User: The target is the outer membrane lipoprotein Omp10. Its site is a stretch of β-strands with hydrophobic side chains, bordered by largely polar loops, and the binder is a 66-residue helical minibinder.

Target sequence: MKRFRIVAPLALMSLALAACETTGPGSGNAPIIAHTPAGIEGSWVDPNGIASSFNGGIFETRTTDTNEKLAEGNYLYLSPQLVEINMRSIVRGTTSKVNCALVSPTQLNCTSSAGSRFSLTRRNAG

Starting binder: EEDEEEDEEIEELIDRLADRMSQPNQDYVEVLRRRLARASGPERRRLRSQLLAFVRAVDAEMAAAA

The two are predicted to dock like this:
């Protein structure tokens, strides 16, 4: 009977450690770097309910509530941390040029050619 | 009524913000205004509240940045 108490603590400790670390093939202990974009690619939101996406040289903005597209365009890197966007409003038919700087892995600071400033936050929880 | 007061506030905010808003914000305002103009009943009330909340949020964001 006394021998059973020793086995139980060891098994629990081993299982808890493995489960807590989310260890698995590939990236269990690694940070989420494998899916964390280093550049602008991915999805971004502003505080006001507008989502922006950057995929393969294509830029889009849309509403987060109804998923309606507001603008579309193209982007290119001027440097690893600075992107130029040429967008056309689907709604108003206007065109504009916007420069966005990656000031952190999760924050873009953008300035339009008219001088308007806005910031985007990466939707990084997924 | 409440709807008319909200409409007046929306117009006042849009006039004050005008071209100082970012291009995406101006586009979204226009989208919501067009949706609101076409809507009726409960959808119209929902859209009015949404537009008011949006322009209030933009106004507050720009005031904090100034």
């Amino acid at each position: 009977m006394k021998r059973f108490r020793i086995v139980a603590p060891l098994a629990l400790m081993s299982l808890a450690l493995a489960a807590c670390e989310t260890t698995g093939p590939g990236s269990g202990n690694a940070p989420i770097i494998a899916h964390t974009p280093a550049g602008i690619e991915g999805s971004w939101v502003d505080p006001n309910g507008i989502a922006s996406s950057f995929n393969g040289g294509i830029f889009e903005t849309r509403t987060t509530d109804t998923n309606e597209k507001l603008a579309e365009g193209n982007y290119l890197y001027l440097s690893p941390q600075l992107v130029e966007i040429n967008m056309r409003s689907i709604v108003r038919g206007t065109t504009s040029k916007v420069n966005c700087a990656l000031v952190s892995p999760t924050q873009l600071n953008c300035t339009s050619s008219a001088g308007s400033r806005f910031s985007l936050t990466r939707r990084n929880a997924g | 009524e409440e709807d008319e007061e909200e409409d007046e506030e929306i117009e006042e905010l849009i006039d004050r913000l005008a071209d100082r808003m970012s291009q995406p914000n101006q586009d979204y305002v226009e989208v919501l205004r067009r949706r609101l103009a076409r809507a009726s009943g409960p959808e119209r009330r929902r859209l009015r509240s949404q537009l008011l909340a949006f322009v209030r949020a933009v106004d507050a964001e720009m005031a904090a940045a100034a």

How are substitutions in the binder judged?

Model: Each variant is compared with the running best. All structures and outcomes come from a prediction model, with nothing measured in a lab.

User: Binder Asp27, in helix 2, touches target Leu70, hydrogen-bonds to Ser89 and forms a salt bridge with Arg92. Does the Asp27Thr variant bind more tightly than the start?

Model: No, predicted binding is weaker, and the binder cannot be placed reliably. Threonine is uncharged, so losing the pairing with target Arg92 is a likely cause.

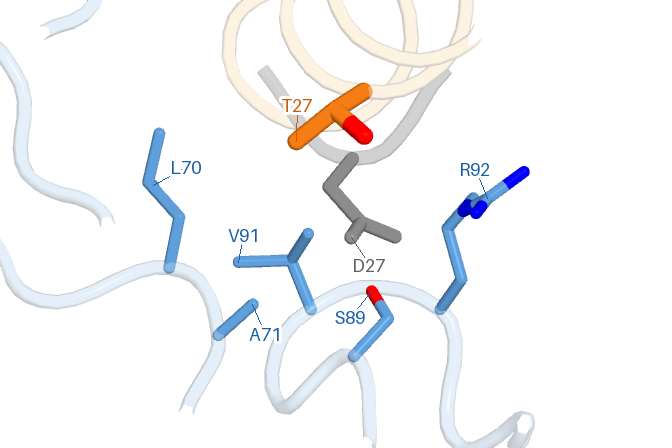
Asp27Thr near target Leu70, Ser89 and Arg92, with the old side chain gray, the new one orange and target residues blue. Here and below, any dashes link polar atoms that lie close in one sampled model; only those that persist from model to model count as bonds in the text.

User: Binder Arg44, in helix 3, makes no lasting target contact. Does Arg44Lys hurt or help?

Model: Neither, in the prediction, so it is not kept. Lysine preserves the charge and also stays off the target, which may explain this, although binder Glu30 stops resting against target Arg92.

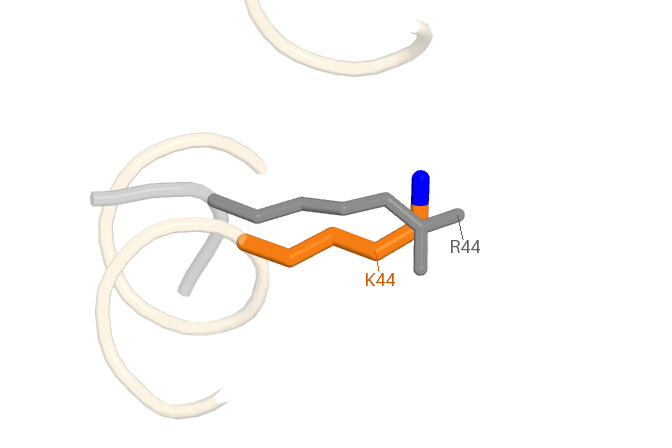
Arg44Lys, with no target residue close enough to draw.

User: Binder Val31 lies against target Glu68 and Val91, while binder Ala57 grazes target Asn48 and binder Glu61 hydrogen-bonds to it. Briefly: Val31Glu, Ala57Val, Glu61Phe and binding?

Model: They are predicted to impair it, leaving no trustworthy pose. The new glutamate may repel target Glu68, and phenylalanine cannot keep the hydrogen bond, but the effects are not separable.

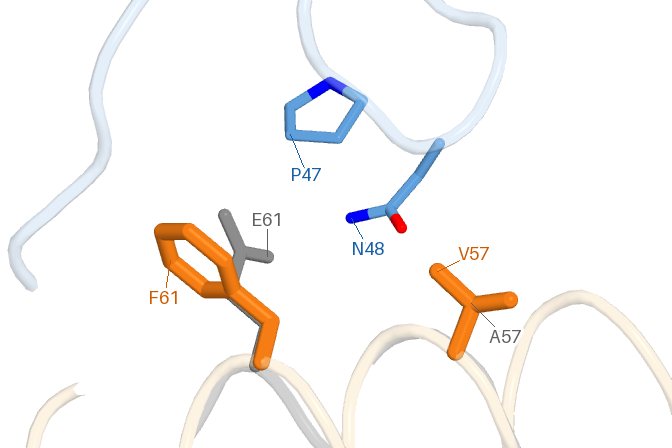
Glu61Phe and Ala57Val laid onto the earlier pose, beside target Pro47 and Asn48.

User: Binder Asp27 pairs with target Arg92, binder Arg35 bonds to target Thr66 and Glu68, and binder Phe54 touches target Asn48 and Ile50. Do Asp27Arg, Arg35Glu and Phe54His tighten binding?

Model: No, modelled binding is weaker, and the placement is uncertain. The charge reversals could turn salt bridges into repulsions, and histidine may also contribute.

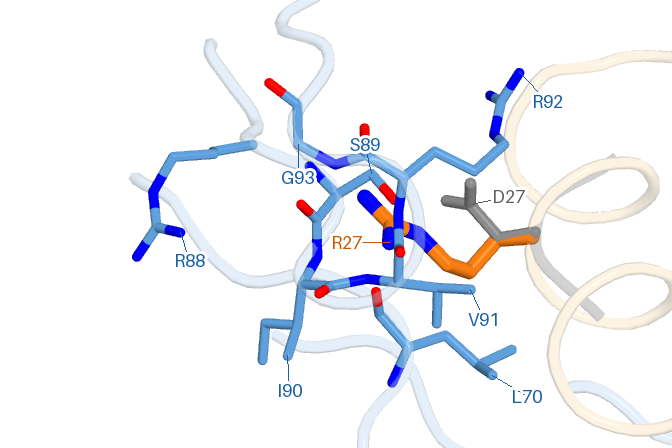
Asp27Arg laid onto the earlier pose, near target Leu70, Ser89 and Arg92.

User: Binder Gln50 hydrogen-bonds to target Asp65, and binder Asp27 engages target Ser89 and Arg92. Does Asp27Asn with Gln50Phe hurt or help?

Model: It hurts predicted binding, and no dependable complex emerges. Asparagine keeps aspartate's shape without its charge, again suggesting that the charge matters, though losing glutamine's hydrogen bond could also be responsible.

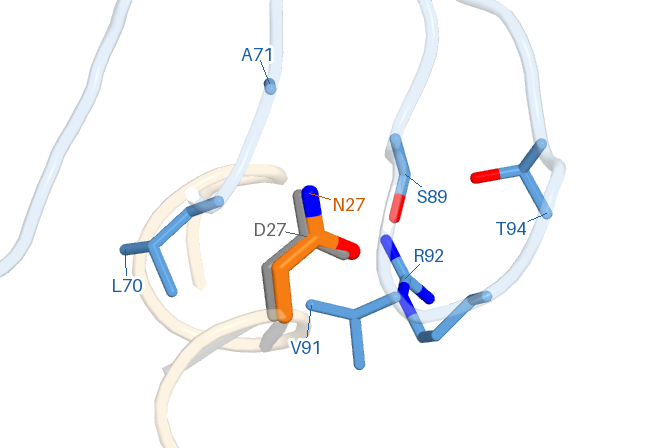
Asp27Asn laid onto the earlier pose, near target Leu70, Ser89 and Arg92.

User: Binder Gln23, at the start of helix 2, rests on target Ser96. What does Gln23Pro do to binding?

Model: It improves predicted binding and becomes the running best. Proline contacts target Ser96 and Ser112, with a backbone hydrogen bond to Arg92. Its rigid ring suits a helix's first turn and may steady this end of the interface.

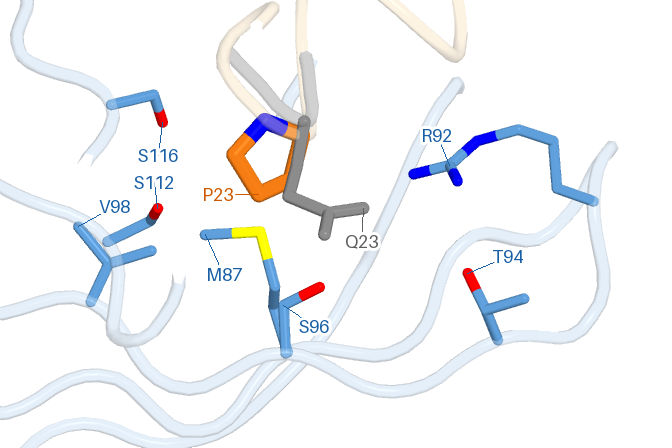
Gln23Pro among target Met87, Arg92, Ser96 and Ser112.

User: Binder Phe54, in helix 3, leans on target Asn48 and Ile50. Does Phe54Tyr bind more tightly than the running best?

Model: No, computed binding is essentially unchanged, so phenylalanine stays. Tyrosine only skims those residues, and binder Pro23, Arg35 and Gln50 lose hydrogen bonds, while binder Tyr28 gains contact with target Leu70. Retaining an aromatic ring may be enough.

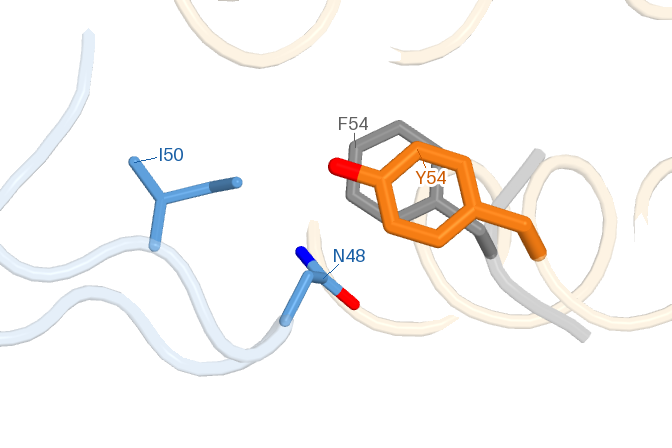
Phe54Tyr beside target Asn48 and Ile50.

User: Binder Tyr28 touches target Ile50 and Thr63 and hydrogen-bonds to Asp65; binder Val31 touches target Glu68, Leu70 and Val91. Do Tyr28Lys and Val31Tyr hurt or help?

Model: They help, by the prediction, and both carry forward. Lys28 hydrogen-bonds to the backbone of target Asn48 and lies along Ile50, while Tyr31 covers target Thr63, Glu68 and Leu70. Binder Pro23 also reaches target Met87, though binder Arg35 loses its hydrogen bond and salt bridge. Moving the ring one helical turn may cover the strands better, but neither substitution is tested alone.

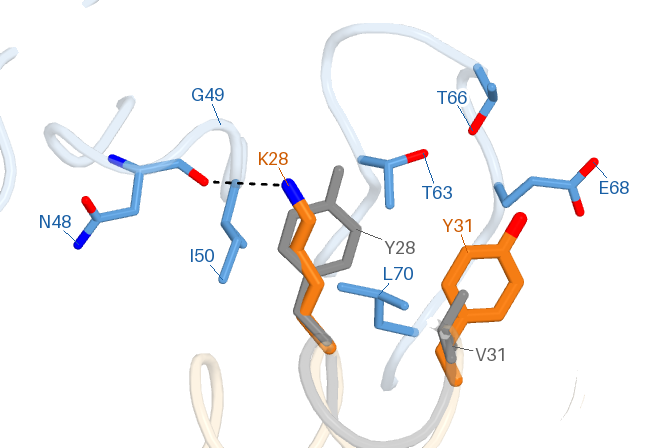
Tyr28Lys and Val31Tyr near target Asn48, Ile50, Thr63, Glu68 and Leu70.

User: In helix 2, binder Asn25 brushes target Asp46, Asn48 and Ile50; binder Val29 and Leu36 lack stable target contacts. Briefly: Asn25His, Val29Ala, Leu36Val and binding?

Model: Predicted binding improves, and all three are kept. His25 hydrogen-bonds to target Asp46 and Asn48, while the others remain off the interface. Histidine's longer reach is a plausible reason, though the gain belongs to the group.

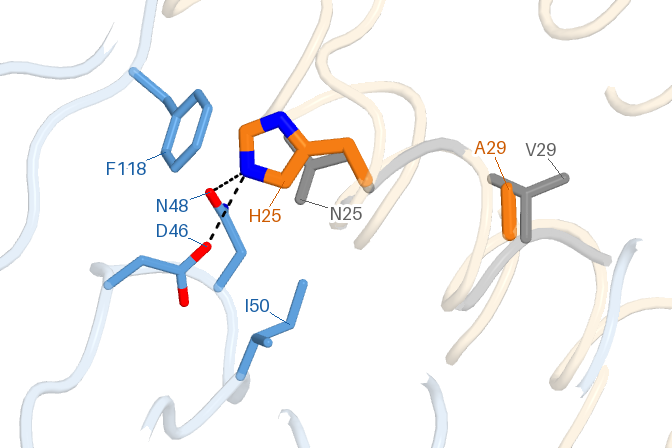
Asn25His and Val29Ala, with target Asp46, Asn48 and Ile50.

User: Binder Glu30 sits against target Val91 and Arg92, and binder Ala57 grazes target Asn48. Does Glu30Tyr with Ala57Tyr bind more tightly?

Model: No, predicted binding is far weaker. Both tyrosines make only glancing contact. Binder His25 loses its bond to target Asp46, and binder Pro24 and Arg34 lose packing against target Ile50 and Val91, respectively. The bulky rings may disturb how the binder sits.

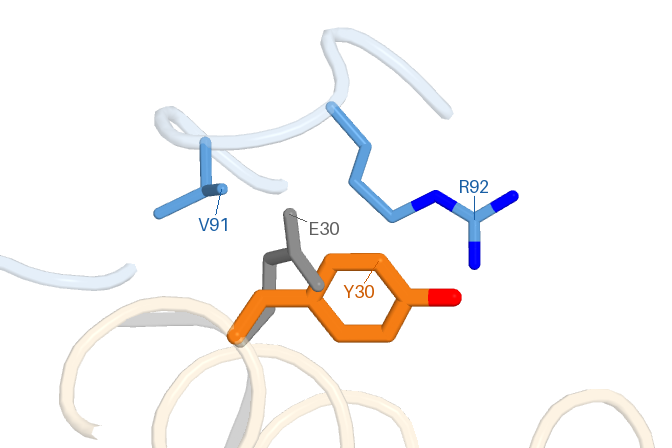
Glu30Tyr beside target Val91 and Arg92.

User: Binder Glu2 in the opening loop, Asp15 in helix 1 and Val55 in helix 3 have no persistent target contacts. Do Glu2Ser, Asp15Arg and Val55Leu hurt or help?

Model: They help modelled binding and join the running best. None of the new residues holds onto the target either, so contacts do not explain the gain.

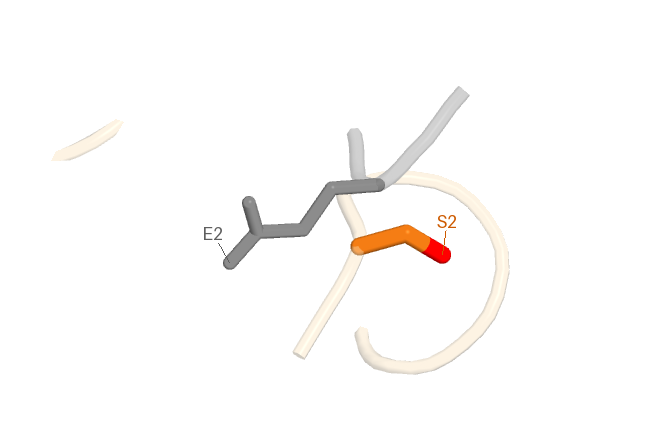
Glu2Ser, with no target residue near enough to show.

User: Binder Phe54 now rests on target Asn48. How does Phe54Ser affect binding?

Model: It greatly impairs predicted binding. Serine hydrogen-bonds to target Asn48, and binder Lys28 gains contacts with target Gly49 and Thr63, but binder Glu61 loses its bond to Asn48. Since tyrosine is tolerated, aromatic bulk probably provides support that a small polar residue cannot.

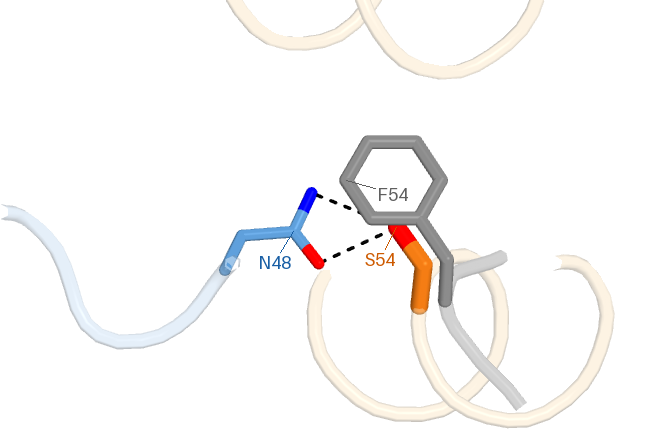
Phe54Ser beside target Asn48.

User: Binder Pro24 touches target Ile50 and Phe118, binder Gln26 hydrogen-bonds to target Arg92, and binder Tyr31 covers target Thr63, Glu68 and Leu70 while bonding to Thr66. Do Pro24Ile, Gln26Tyr and Tyr31Arg tighten binding?

Model: No, binding is expected to be much weaker, with no reliable pose. Losing the glutamine's bond or the tyrosine's packing could contribute, but the cause is not isolated.

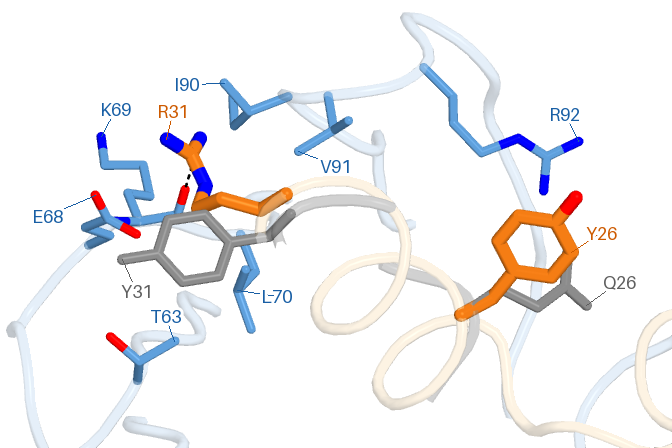
Tyr31Arg and Gln26Tyr near target Thr63, Glu68, Leu70 and Arg92.

User: Binder His25 bonds to target Asp46, binder Lys28 to the backbone of target Asn48, and binder Tyr31 spans the patch around target Leu70. Do His25Tyr, Lys28Ile and Tyr31Asn hurt or help?

Model: They hurt badly in the prediction. Tyr25 bonds to target Asp46 and Asn48, Ile28 touches target Ile50 and Leu70, and Asn31 bonds to target Glu68. However, binder Pro23 leaves target Met87, and binder Glu61 loses its hydrogen bond. The new contacts may not compensate for these losses and the missing ring at position 31.

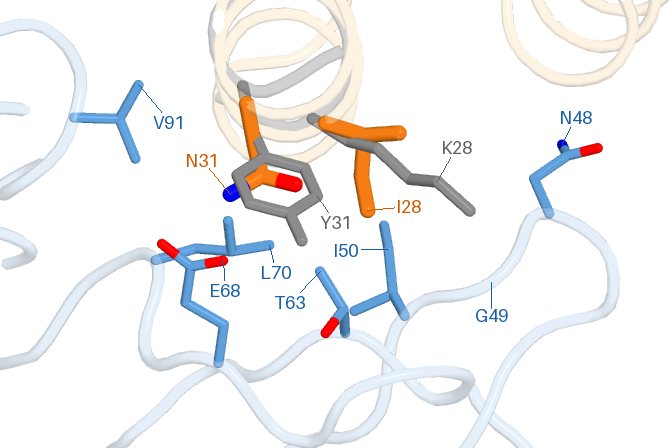
Tyr31Asn and Lys28Ile near target Ile50, Thr63, Glu68 and Leu70.

User: Binder Pro24 nestles against target Ile50 and Phe118, while binder Arg16 and Met62 lack steady contacts. Briefly: Arg16Lys, Pro24Ile, Met62Ile and binding?

Model: Essentially no predicted effect, so the running best stands. Isoleucine keeps the same hydrophobic partners, suggesting that the earlier loss involving Pro24Ile owes more to Gln26Tyr or Tyr31Arg.

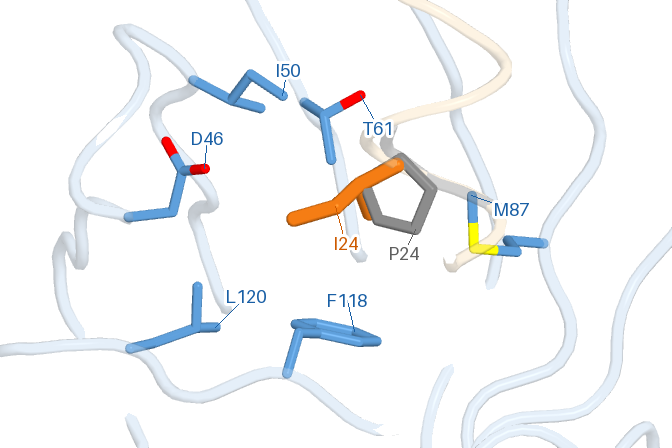
Pro24Ile near target Ile50, Met87 and Phe118.

User: In the loop before helix 2, binder Arg20 grazes target Ser116 and binder Ser22 touches target Phe118; binder Asp27 holds target Ser89 and Arg92. Do Arg20Glu, Ser22Glu and Asp27Ser give tighter binding?

Model: No, computed binding is far weaker, and the binder shifts. Glu20 lies off the target, Glu22 bonds to target Ser96 and Ser112, and Ser27 bonds to target Ser89 and nearby backbone. These bonds apparently cannot replace the salt bridge and the lost packing on target Phe118, though no single substitution can be blamed.

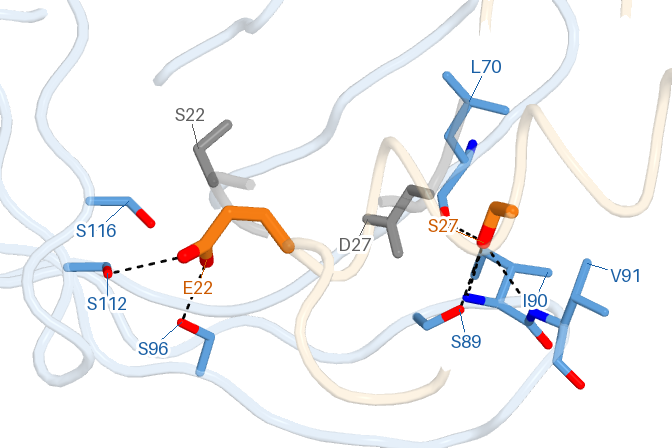
Asp27Ser and Ser22Glu near target Leu70, Ser89, Ser96 and Ser112.

User: Which design is best overall?

Model: The one combining Glu2Ser, Asp15Arg, Gln23Pro, Asn25His, Tyr28Lys, Val29Ala, Val31Tyr, Leu36Val and Val55Leu. It is predicted to bind far better than the start, with a confidently modelled interface.

Final binder: ESDEEEDEEIEELIRRLADRMSPPHQDKAEYLRRRVARASGPERRRLRSQLLAFLRAVDAEMAAAA

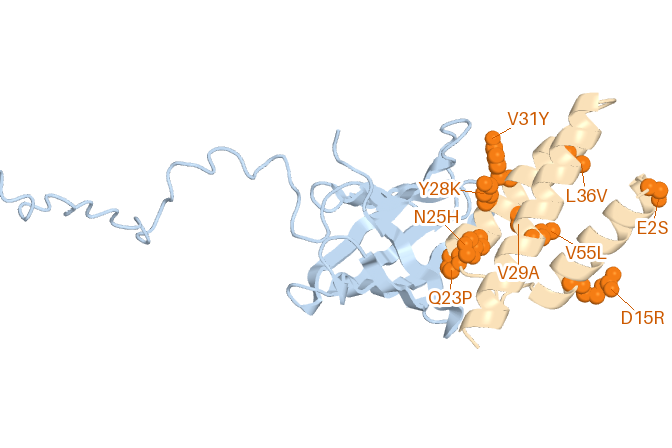
The whole final complex, with the target pale blue, the binder pale orange and side chains that differ from the start as orange spheres.

User: What does this target want from a binder?

Model: The predictions favor an interface carried by helix 2. It begins with Pro23 against target Met87, Ser96 and Ser112, then a hydrophobic residue at 24 against target Ile50 and Phe118. An acidic Asp27 pairs with target Arg92, flanked by binder Gln26 and Glu30, while binder Arg34 holds target Val91. Grouped substitutions support His25 toward target Asp46, Lys28 toward the backbone of target Asn48, and Tyr31 over target Thr63 and Leu70. From helix 3, an aromatic residue at 54 and a hydrogen-bonding Glu61 meet target Asn48.

The predictions argue against removing the negative charge at binder position 27 or shrinking 54 to serine and, less certainly, against losing the ring at 31 or adding bulky rings at both 30 and 57. Extra hydrogen bonds seem a poor trade for that packing and charge pairing.